Sequence changes in an antibody Fv against a phage zinc finger protein

The target was a DNA-binding phage zinc finger domain-containing protein, possibly a single domain of it.

Target sequence: MADTETEPQDYARGAQWHAKQARARKEWKRLRELANTVPCPLPPKGCGMTAGQTCVTRFTGEKPTRLKNLPAHPSRIALAEKVNQL

Starting Fv, with the heavy and light chains each numbered sequentially: VH: EVQLVQSGAEVKKPGDSLKISCKGSGYNVTDSDIGWVRQKPGKGLEWMGIIDFKYGDTRYSPSSLGQVSISVDKSISTAYLQWSSLKASDTAMYYCARTQESVTRRRAHSYMDYWGQGTLVTVSS VL: QSVLTQPPSVSAAPGQKVTISCSGSNSKKPIYYASWYQQLPETAPKLLIYESTKRHSGIPDRFSGSKSGTSATLGITGLQTGDEADYYCGTWDYSLSAFVFGTGTKVTVL

Computed backbone of the complex, before any changes:
């Protein structure tokens, strides 16, 4: 009938998945906040947004939009880490 | 002793293809970008574009986009500027320049600290 | 639009000072930081000044840069015959996402 070992193990896997998602969202927010402490590097490495402004897509004749899958350009994160000695 | 050494002068006809080179030495080429600058006879400097040597990402000026191609070969520390079909209006001196970026509080600043000797390209019918 | 305006020429006697202005043509495009380049006759350009005011390695202190509001200025004191050259400013144009040079200034030593 009921399998208590299976139910606790299934609940633990679900909780583990939620904890991983929460850590990923927290890290994503941390990286965006960190990146926004510095200006974004100029194209082609980044987007050139000023400090305090969130990164946008690099221009090639299209309207700039927020990055879909990244908190900031990787070059901006690397710069922020260097400046803050992280 | 940073050096940028460019390929020799070229005399071409309209419609010819061409690839000129810029080889960097005396520094780690992956730490900086290479820009290309043209100077038509008797005219000023015109920025054409830039390439990230490490990743190969490019940015072109509006006038150069779709007209030329910038590329790199990391294994020999060399950047290239390439035309598929030259025009007489492409007659110019072409410089490569090492492009650096410095960070201020609010904005990045771009500047070209070392320049190649130039490659004269003459396109005449 | 993609042009930084400079005077076409300036001249002075040896030992005197010249200044060269650099400004954006469309008033909504300030020059935040400038670099300055010297092109001696028949040679490649050479960096003089970056970040508007910092001299590149090996550049004598008679070359100076400043910025004022939306423009930049190069100063050359103690003018020498070896300073006869074309001088260009340059900056990143954020609206174009491209680097732009000024129109160039010919310096003549009288």
């Amino acid at each position: 009938m009921a399998d208590t070992e299976t139910e606790p193990q299934d609940y633990a896997r679900g909780a583990q998945w939620h904890a991983k998602q929460a850590r990923a969202r927290k890290e994503w927010k941390r990286l965006r906040e960190l990146a926004n402490t510095v200006p974004c590097p100029l194209p082609p490495k980044g987007c050139g947004m000023t400090a305090g402004q969130t990164c946008v897509t690099r221009f090639t004749g299209e309207k700039p939009t927020r990055l879909k899958n990244l908190p900031a350009h990787p070059s901006r994160i690397a710069l922020a880490e260097k400046v803050n000695q992280l | 002793e940073v050096q940028l050494v460019q390929s020799g002068a070229e005399v071409k006809k309209p419609g010819d293809s061409l690839k000129i080179s810029c080889k960097g030495s005396g520094y780690n080429v992956t730490d900086s970008d290479i820009g290309w600058v043209r100077q038509k006879p008797g005219k000023g400097l015109e920025w054409m574009g830039i390439i990230d040597f490490k990743y190969g990402d490019t940015r072109y000026s509006p006038s150069s986009l779709g007209q030329v191609s910038i590329s790199v070969d990391k294994s020999i520390s060399t950047a290239y500027l390439q035309w598929s079909s030259l025009k007489a209006s492409d007659t110019a001196m072409y410089y490569c320049a090492r492009t650096q970026e410095s960070v201020t509080r609010r904005r990045a600043h771009s500047y070209m600290d070392y320049w190649g000797q130039g490659t004269l390209v003459t396109v005449s019918s | 639009q993609s042009v930084l305006t400079q005077p076409p020429s300036v001249s002075a006697a040896p030992g005197q000072k010249v200044t060269i202005s650099c400004s954006g043509s469309n008033s909504k495009k300030p020059i935040y930081y400038a670099s300055w380049y010297q092109q001696l006759p028949e040679t490649a350009p050479k960096l003089l000044i970056y970040e508007s005011t910092k001299r590149h390695s090996g550049i004598p202190d008679r070359f100076s840069g400043s910025k004022s509001g939306t423009s930049a200025t190069l100063g050359i004191t103690g003018l020498q015959t070896g300073d006869e050259a074309d001088y260009y400013c340059g900056t990143w144009d954020y609206s174009l996402s491209a680097f732009v040079f000024g129109t160039g200034t010919k310096v003549t030593v009288l």

All structures and effects on binding described here came from computational prediction, not from laboratory measurement.

1. With heavy D57P and light W92G, the antibody was predicted to be a much weaker binder than the template (the best design so far, here the starting Fv). Heavy Asp57 in CDR-H2 had rested against target Pro44, and light Trp92 in CDR-L3 had covered target Leu42 and Pro43. The new design could not be placed reliably on the target. Glycine removes a broad hydrophobic surface and proline restricts the backbone, so either change could have been responsible.

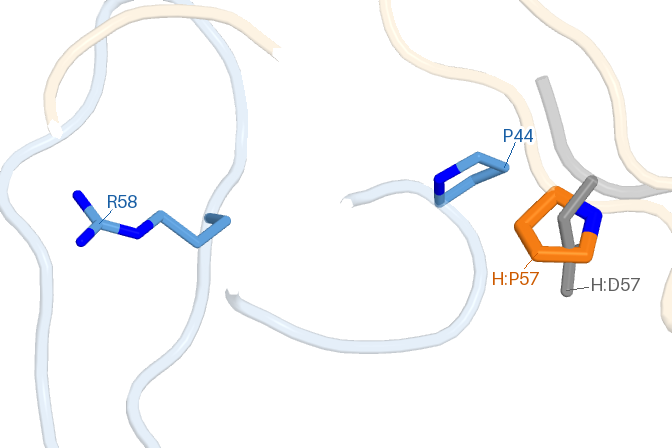
Heavy D57P near target Pro44 and Arg58, with the old side chain in gray, the new one in orange and target residues in blue. In every panel, a dashed line is a polar contact in that particular model; the text goes by what most predictions agree on, which may be fewer bonds.

2. For heavy R105F with heavy R107L, the prediction was that binding went down. Both positions lie in CDR-H3. Arg105 had grazed target Pro39 and Ala51, whereas Phe105 grazed only Pro39. Leu107 kept the contact that Arg107 had made with target Thr50, but heavy Asp57 lost its contact with target Pro44. Trading two charged side chains for hydrophobic ones thus added no packing, although the cost could not be assigned to either change.

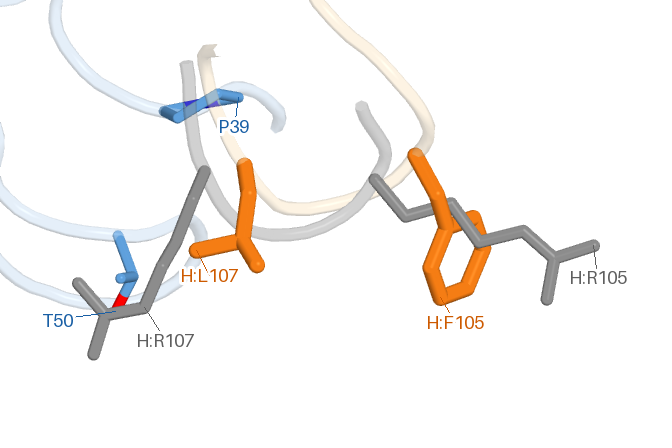
Heavy R105F and R107L with target Pro39 and Thr50.

3. Incorporating heavy V103N was not expected to alter affinity appreciably, and the template was kept. Val103 in CDR-H3 had lain against target Pro39 and against Leu79, which sits in a helix. Asn103 retained only the Leu79 contact. A small polar residue was apparently tolerated beside this nonpolar patch, which suggested that valine had been gaining little from it.

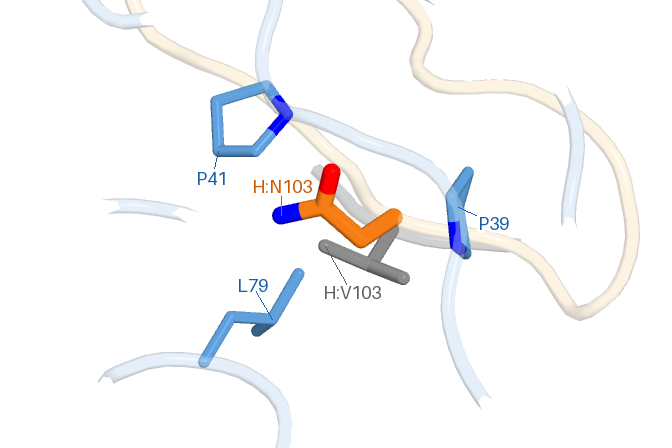
Heavy V103N with target Pro39, Pro41 and Leu79.

4. Introducing heavy R106G and heavy A108V decreased the predicted affinity. In the CDR-H3 of the template, Arg106 formed a main-chain hydrogen bond with the backbone of target Ala51, and Ala108 sat against target Leu42. No dependable binding mode was obtained for the variant. Glycine can still make a backbone bond but may have loosened the loop, while the branched valine may have crowded a space suited to alanine.

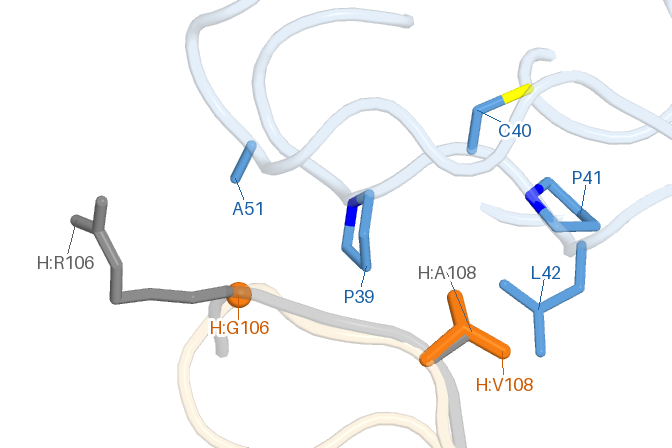
Heavy R106G and A108V with target Pro39, Cys40, Pro41, Leu42 and Ala51.

5. The design carrying heavy R106Y and heavy S110A was modelled as about as effective a binder as the template, and was not adopted. Tyr106 preserved the backbone bond to target Ala51, as is reasonable for an interaction that uses no side-chain atoms. Ala110 in CDR-H3, like the serine before it, only brushed target Leu42. Light Tyr94 lost its contact with that leucine at no evident net cost.

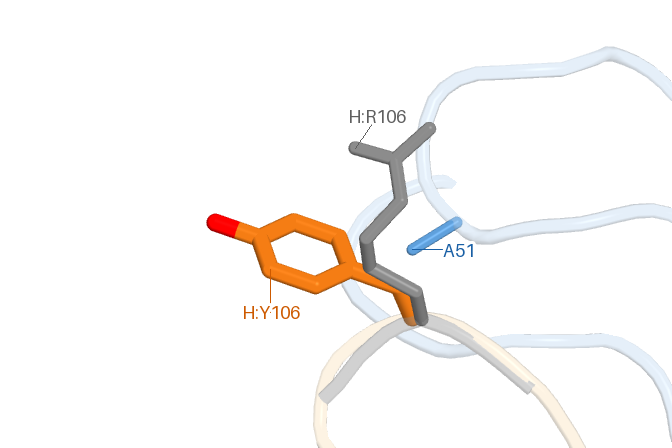
Heavy R106Y with target Ala51.

6. For heavy T58I with light Y94F, computed binding was essentially flat, and neither change was retained. Heavy position 58 in CDR-H2 had only marginal contact with target Pro44, whether it held threonine or isoleucine. Light Phe94 in CDR-L3 kept the tyrosine's contact with target Leu42 and also reached Gly48. The tyrosine hydroxyl therefore seemed dispensable, and the added contact brought no visible benefit.

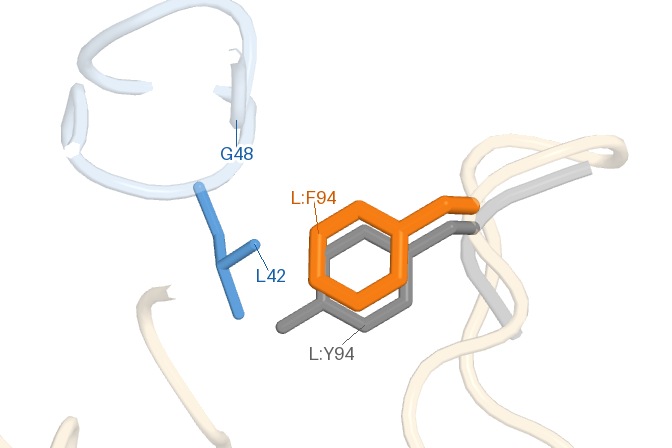
Light Y94F with target Leu42 and Gly48.

7. Incorporating heavy V103Y was predicted to boost affinity, and this design became the template. Tyr103 kept the valine's contacts with target Pro39 and Leu79 and extended to Pro41. Aromatic rings stack well against proline rings, so fuller coverage of this nonpolar patch was a plausible source of the gain. Heavy Glu101 in CDR-H3 also formed a salt bridge with target Lys45.

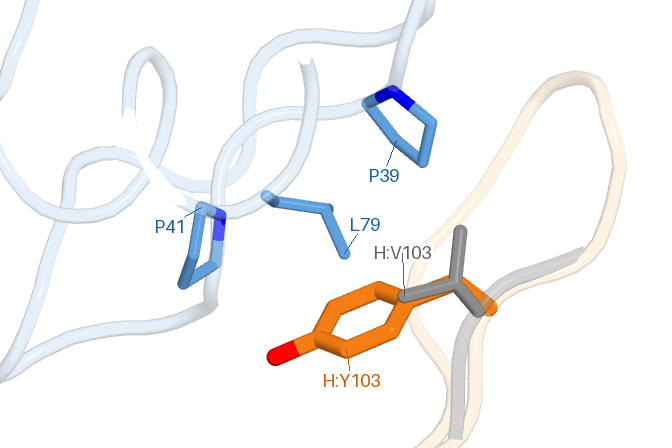
Heavy V103Y with target Pro39, Pro41 and Leu79.

8. Introducing heavy D52Y and light W92L sharply decreased the predicted affinity. Heavy Asp52 in CDR-H2 had been at the edge of contact with target Pro44 and Lys45, and light Trp92 had covered target Leu42 and Pro43. The variant gave no trustworthy complex. Tyrosine put bulk in place of a negative charge near the lysine, and leucine offered less surface than tryptophan. This was the second large predicted loss to involve Trp92, though again alongside another change.

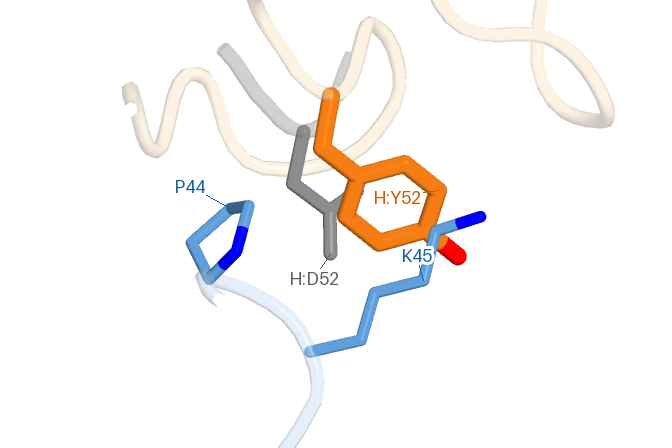
Heavy D52Y with target Pro44 and Lys45.

9. With heavy R106L and light Y94R, the antibody was predicted to bind about as well as the template, which was retained. Heavy Leu106 maintained the backbone bond to target Ala51. Light Arg94 gave up the tyrosine's contact with target Leu42 and only skimmed Gly48 and Met49. Target Lys45 exchanged its salt bridge with heavy Glu101 for one with heavy Asp52. Both changed positions appeared permissive, and the lysine seemed able to use alternative acidic partners.

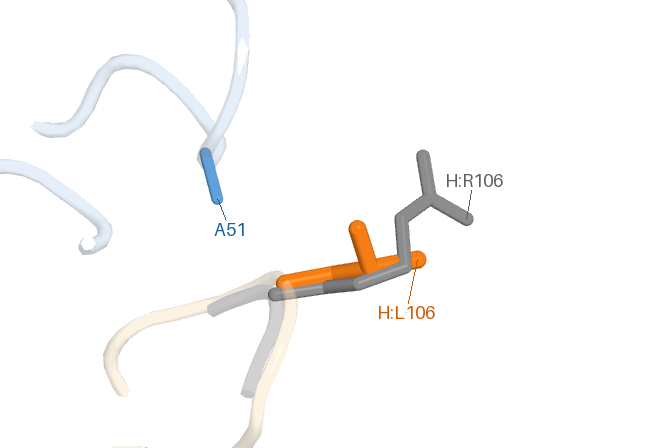
Heavy R106L with target Ala51.

10. For light W92M alone, predicted binding was down. Met92 still contacted target Leu42 but no longer Pro43. Light Ser97 moved against target Pro43 and formed a hydrogen bond to target Arg58, without making up the deficit. This design isolated position 92, and suggested that the broad, rigid indole spans the leucine and proline better than a narrow, flexible side chain.

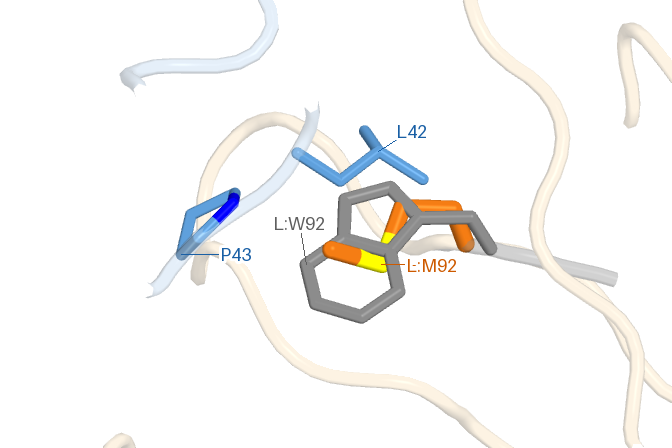
Light W92M with target Leu42 and Pro43.

11. Incorporating heavy Y103K and heavy R107N was expected to reduce affinity greatly. Tyr103 had covered target Pro39, Pro41 and Leu79, and Arg107 had lain against target Thr50. The position of the variant on the target was too uncertain for new contacts to be assigned. Loss of the aromatic ring, shortening of the side chain at 107, or both may have undermined the fit of CDR-H3.

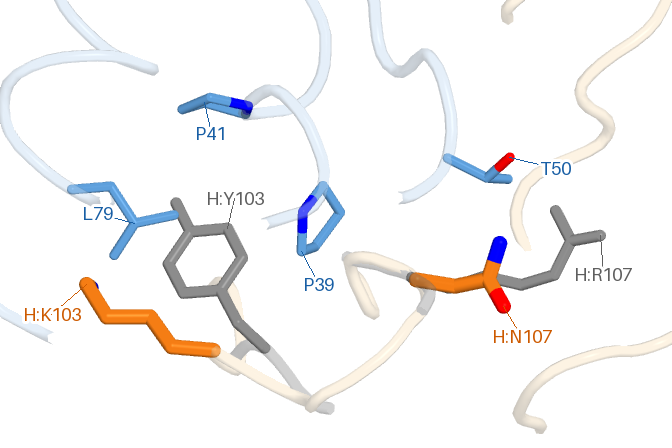
Heavy Y103K and R107N with target Pro39, Pro41, Thr50 and Leu79.

12. Introducing heavy Y103R and heavy T104S left the predicted affinity about the same, and the template stood. Arg103 contacted target Pro39 and Leu79 but not Pro41, while Ser104, like the threonine, only grazed Pro39. Heavy Asp52 came against target Lys45 and took over the salt bridge from heavy Glu101. Heavy Arg59 gained a contact with target Thr60, and light Tyr94 lost its contact with target Leu42. Arginine's long chain and flat guanidinium group may have partly substituted for the ring. Positive charge at 103 was therefore not, by itself, a sufficient explanation for design 11.

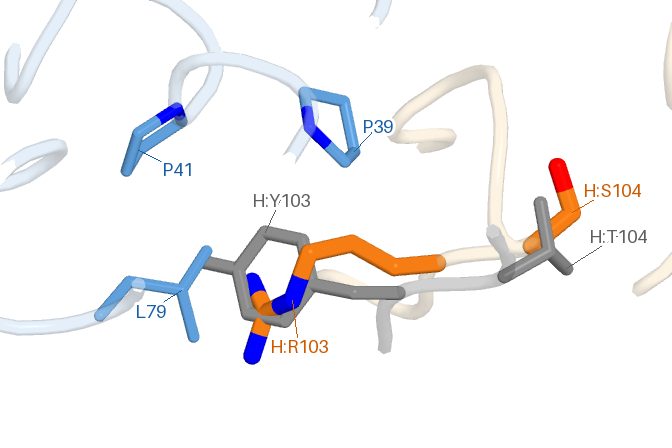
Heavy Y103R and T104S with target Pro39, Pro41 and Leu79.

13. As a variant of the template, heavy R106S was modelled as a roughly equal binder and was not carried forward. Serine kept the backbone bond to target Ala51, as tyrosine and leucine had, indicating that the main chain mattered more here than the side chain. The salt bridge between heavy Glu101 and target Lys45 disappeared without apparent penalty, so it was unlikely to have driven the gain in design 7.

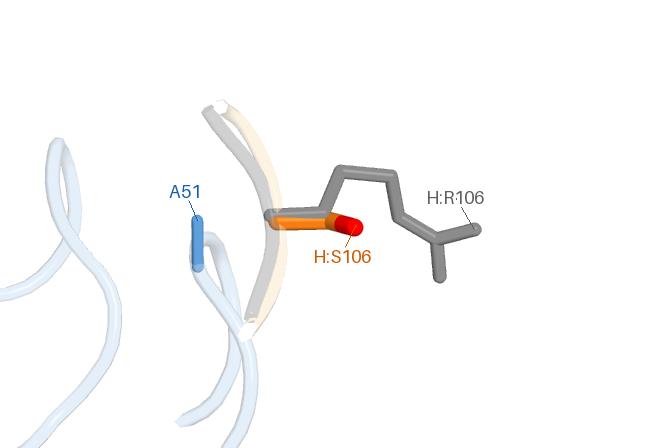
Heavy R106S with target Ala51.

14. For light S52N with light F99W, predicted binding was up, and both changes entered the template. Neither position 52 in CDR-L2 nor position 99 in CDR-L3 made persistent contact with the target before or after. Elsewhere, heavy Asp52 settled against target Lys45, heavy Arg59 hydrogen-bonded to the backbone of target Arg58, and heavy Arg106 came against target Thr50. The salt bridge from heavy Glu101 to target Lys45 and the contact of light Tyr94 with target Leu42 were lost. An indirect adjustment of the loops was possible, but the contacts did not show how the gain arose or which change produced it.

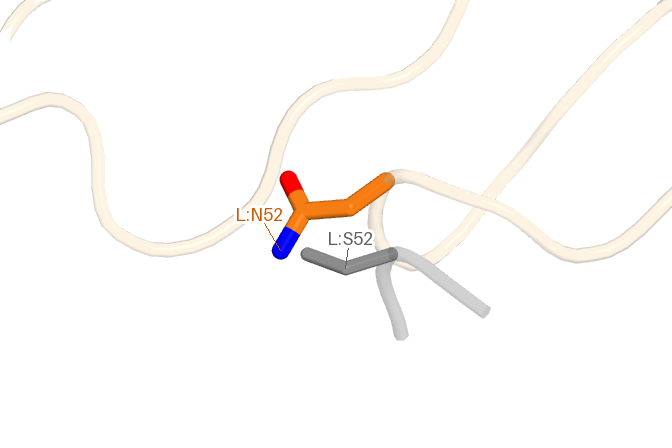
Light S52N, with no target residue close enough to be drawn.

15. Incorporating heavy R106Q and heavy H109Y was predicted to raise affinity, and this design became the template. Gln106 kept the backbone bond to target Ala51 and replaced the arginine's packing against target Thr50 with a hydrogen bond from its own main chain. Tyr109 in CDR-H3, like the histidine, only brushed target Leu42, while light Tyr94 regained contact with that residue. The pair may have seated CDR-H3 more favorably, but this design did not separate their contributions.

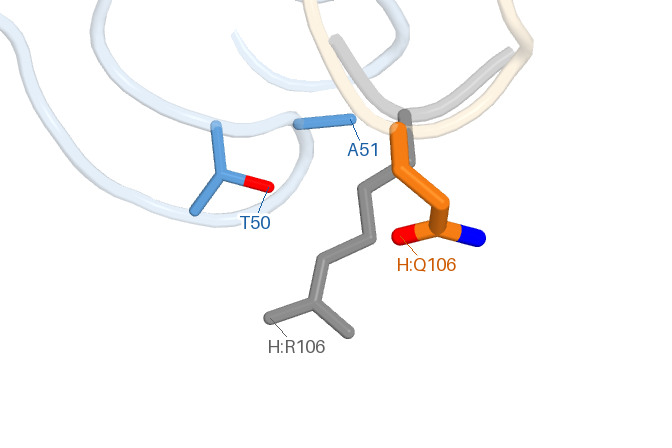
Heavy R106Q with target Thr50 and Ala51.

16. Introducing heavy Q106R and heavy S110A left the computed affinity essentially unchanged, so the template kept Gln106 and Ser110. The restored arginine held the backbone bond to target Ala51 but lost the hydrogen bond to Thr50. Ala110 again had only slight contact with target Leu42. Unless the alanine masked a loss, the Thr50 bond was worth little, which pointed tentatively to Tyr109 as the more useful change in design 15.

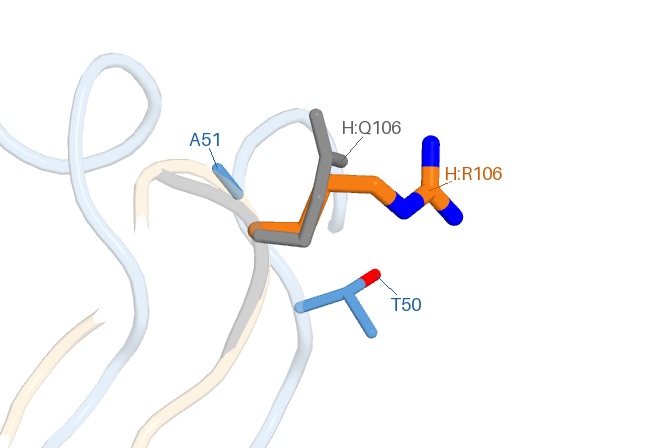
Heavy Q106R with target Thr50 and Ala51.

17. With heavy R59T and heavy Y103K, the antibody was predicted to be a far weaker binder than the template. Arg59 in CDR-H2 had lain along target Pro43 and Pro44 while hydrogen-bonding to Thr60 and the backbone of Arg58. The shorter Thr59 kept only the Pro43 contact. Lys103 contacted target Pro39 and Leu79 but not Pro41, and light Ser97 gained a contact with target Phe59. Arginine at 103 had made the same contacts without a net loss, so removal of the heavy Arg59 network was the likelier cause. However, lysine at 103 appeared in two large predicted losses and was never tested alone.

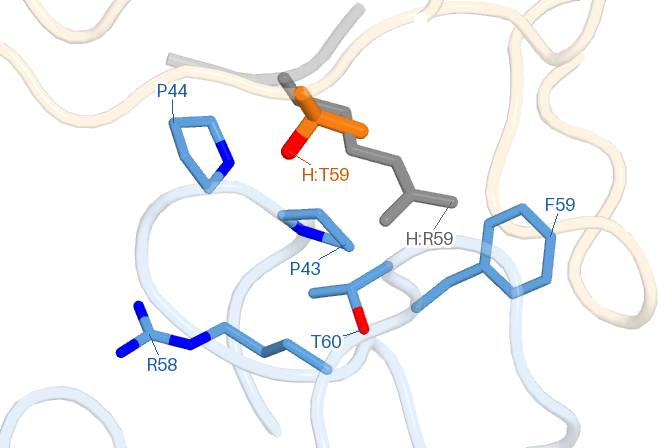
Heavy R59T with target Pro43, Pro44, Arg58, Phe59 and Thr60.

18. For heavy A108I alone, predicted binding fell steeply. Ala108 had fitted against target Pro41 and Leu42, whereas Ile108 contacted Pro39, Cys40 and Pro41 and no longer Leu42. Heavy Glu101 and Tyr103 both lost target Pro41, although Tyr103 picked up target Val83. The larger side chain appeared to wedge into the interface and displace its neighbors, consistent with the possible crowding by valine in design 4.

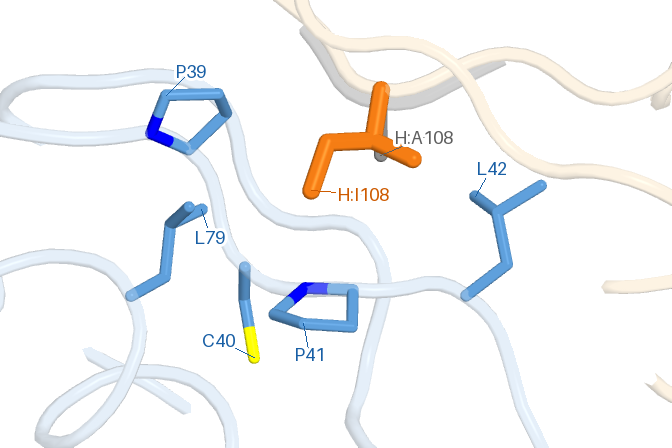
Heavy A108I with target Pro39, Cys40, Pro41, Leu42 and Leu79.

The best design overall was design 15, which carried heavy V103Y, R106Q and H109Y together with light S52N and F99W. It was predicted to bind far better than the starting Fv, and its interface was modelled with confidence.

Final sequence: VH: EVQLVQSGAEVKKPGDSLKISCKGSGYNVTDSDIGWVRQKPGKGLEWMGIIDFKYGDTRYSPSSLGQVSISVDKSISTAYLQWSSLKASDTAMYYCARTQESYTRQRAYSYMDYWGQGTLVTVSS VL: QSVLTQPPSVSAAPGQKVTISCSGSNSKKPIYYASWYQQLPETAPKLLIYENTKRHSGIPDRFSGSKSGTSATLGITGLQTGDEADYYCGTWDYSLSAWVFGTGTKVTVL

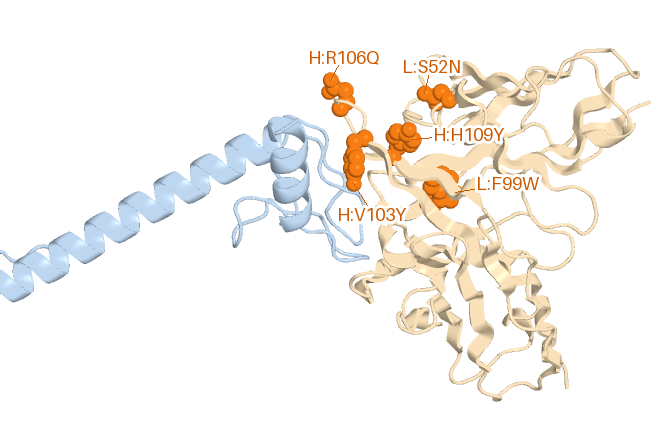
The final complex, with the target in pale blue, the binder in pale orange and the side chains that differ from the start as orange spheres.

The predictions favored a binder that closely covered the target's proline-rich loop from Pro39 to Lys45. Designs with one change supported tryptophan at light 92 over target Leu42 and Pro43, tyrosine at heavy 103 over target Pro39, Pro41 and Leu79, and a small alanine at heavy 108 against target Pro41 and Leu42. Arginine was a workable alternative at heavy 103 when paired with T104S.

Around this core, the favored design kept a long hydrogen-bond donor, heavy Arg59, reaching target Arg58 and Thr60. Acidic heavy Asp33 in CDR-H1 formed a salt bridge with target Lys45, with heavy Asp52 alongside, and heavy Glu101 bonded to the backbone of target Leu42. Heavy Asp57, Arg107 and framework Leu65 contacted target Pro44, Thr50 and Thr60, respectively. Heavy 106 supplied a backbone bond to target Ala51 and accepted varied side chains, and light 94 was also tolerant. Light Asn52, light Trp99 and heavy Tyr109 accompanied predicted gains despite little or no direct contact.

The predictions most clearly disfavored added bulk at heavy 108 and a smaller side chain at light 92. On the weaker evidence of paired changes, they also argued against shortening heavy Arg59 or Arg107, hydrophobic replacement of heavy Arg105 and Arg107 together, and tyrosine at heavy 52, proline at heavy 57, lysine at heavy 103 or glycine at heavy 106.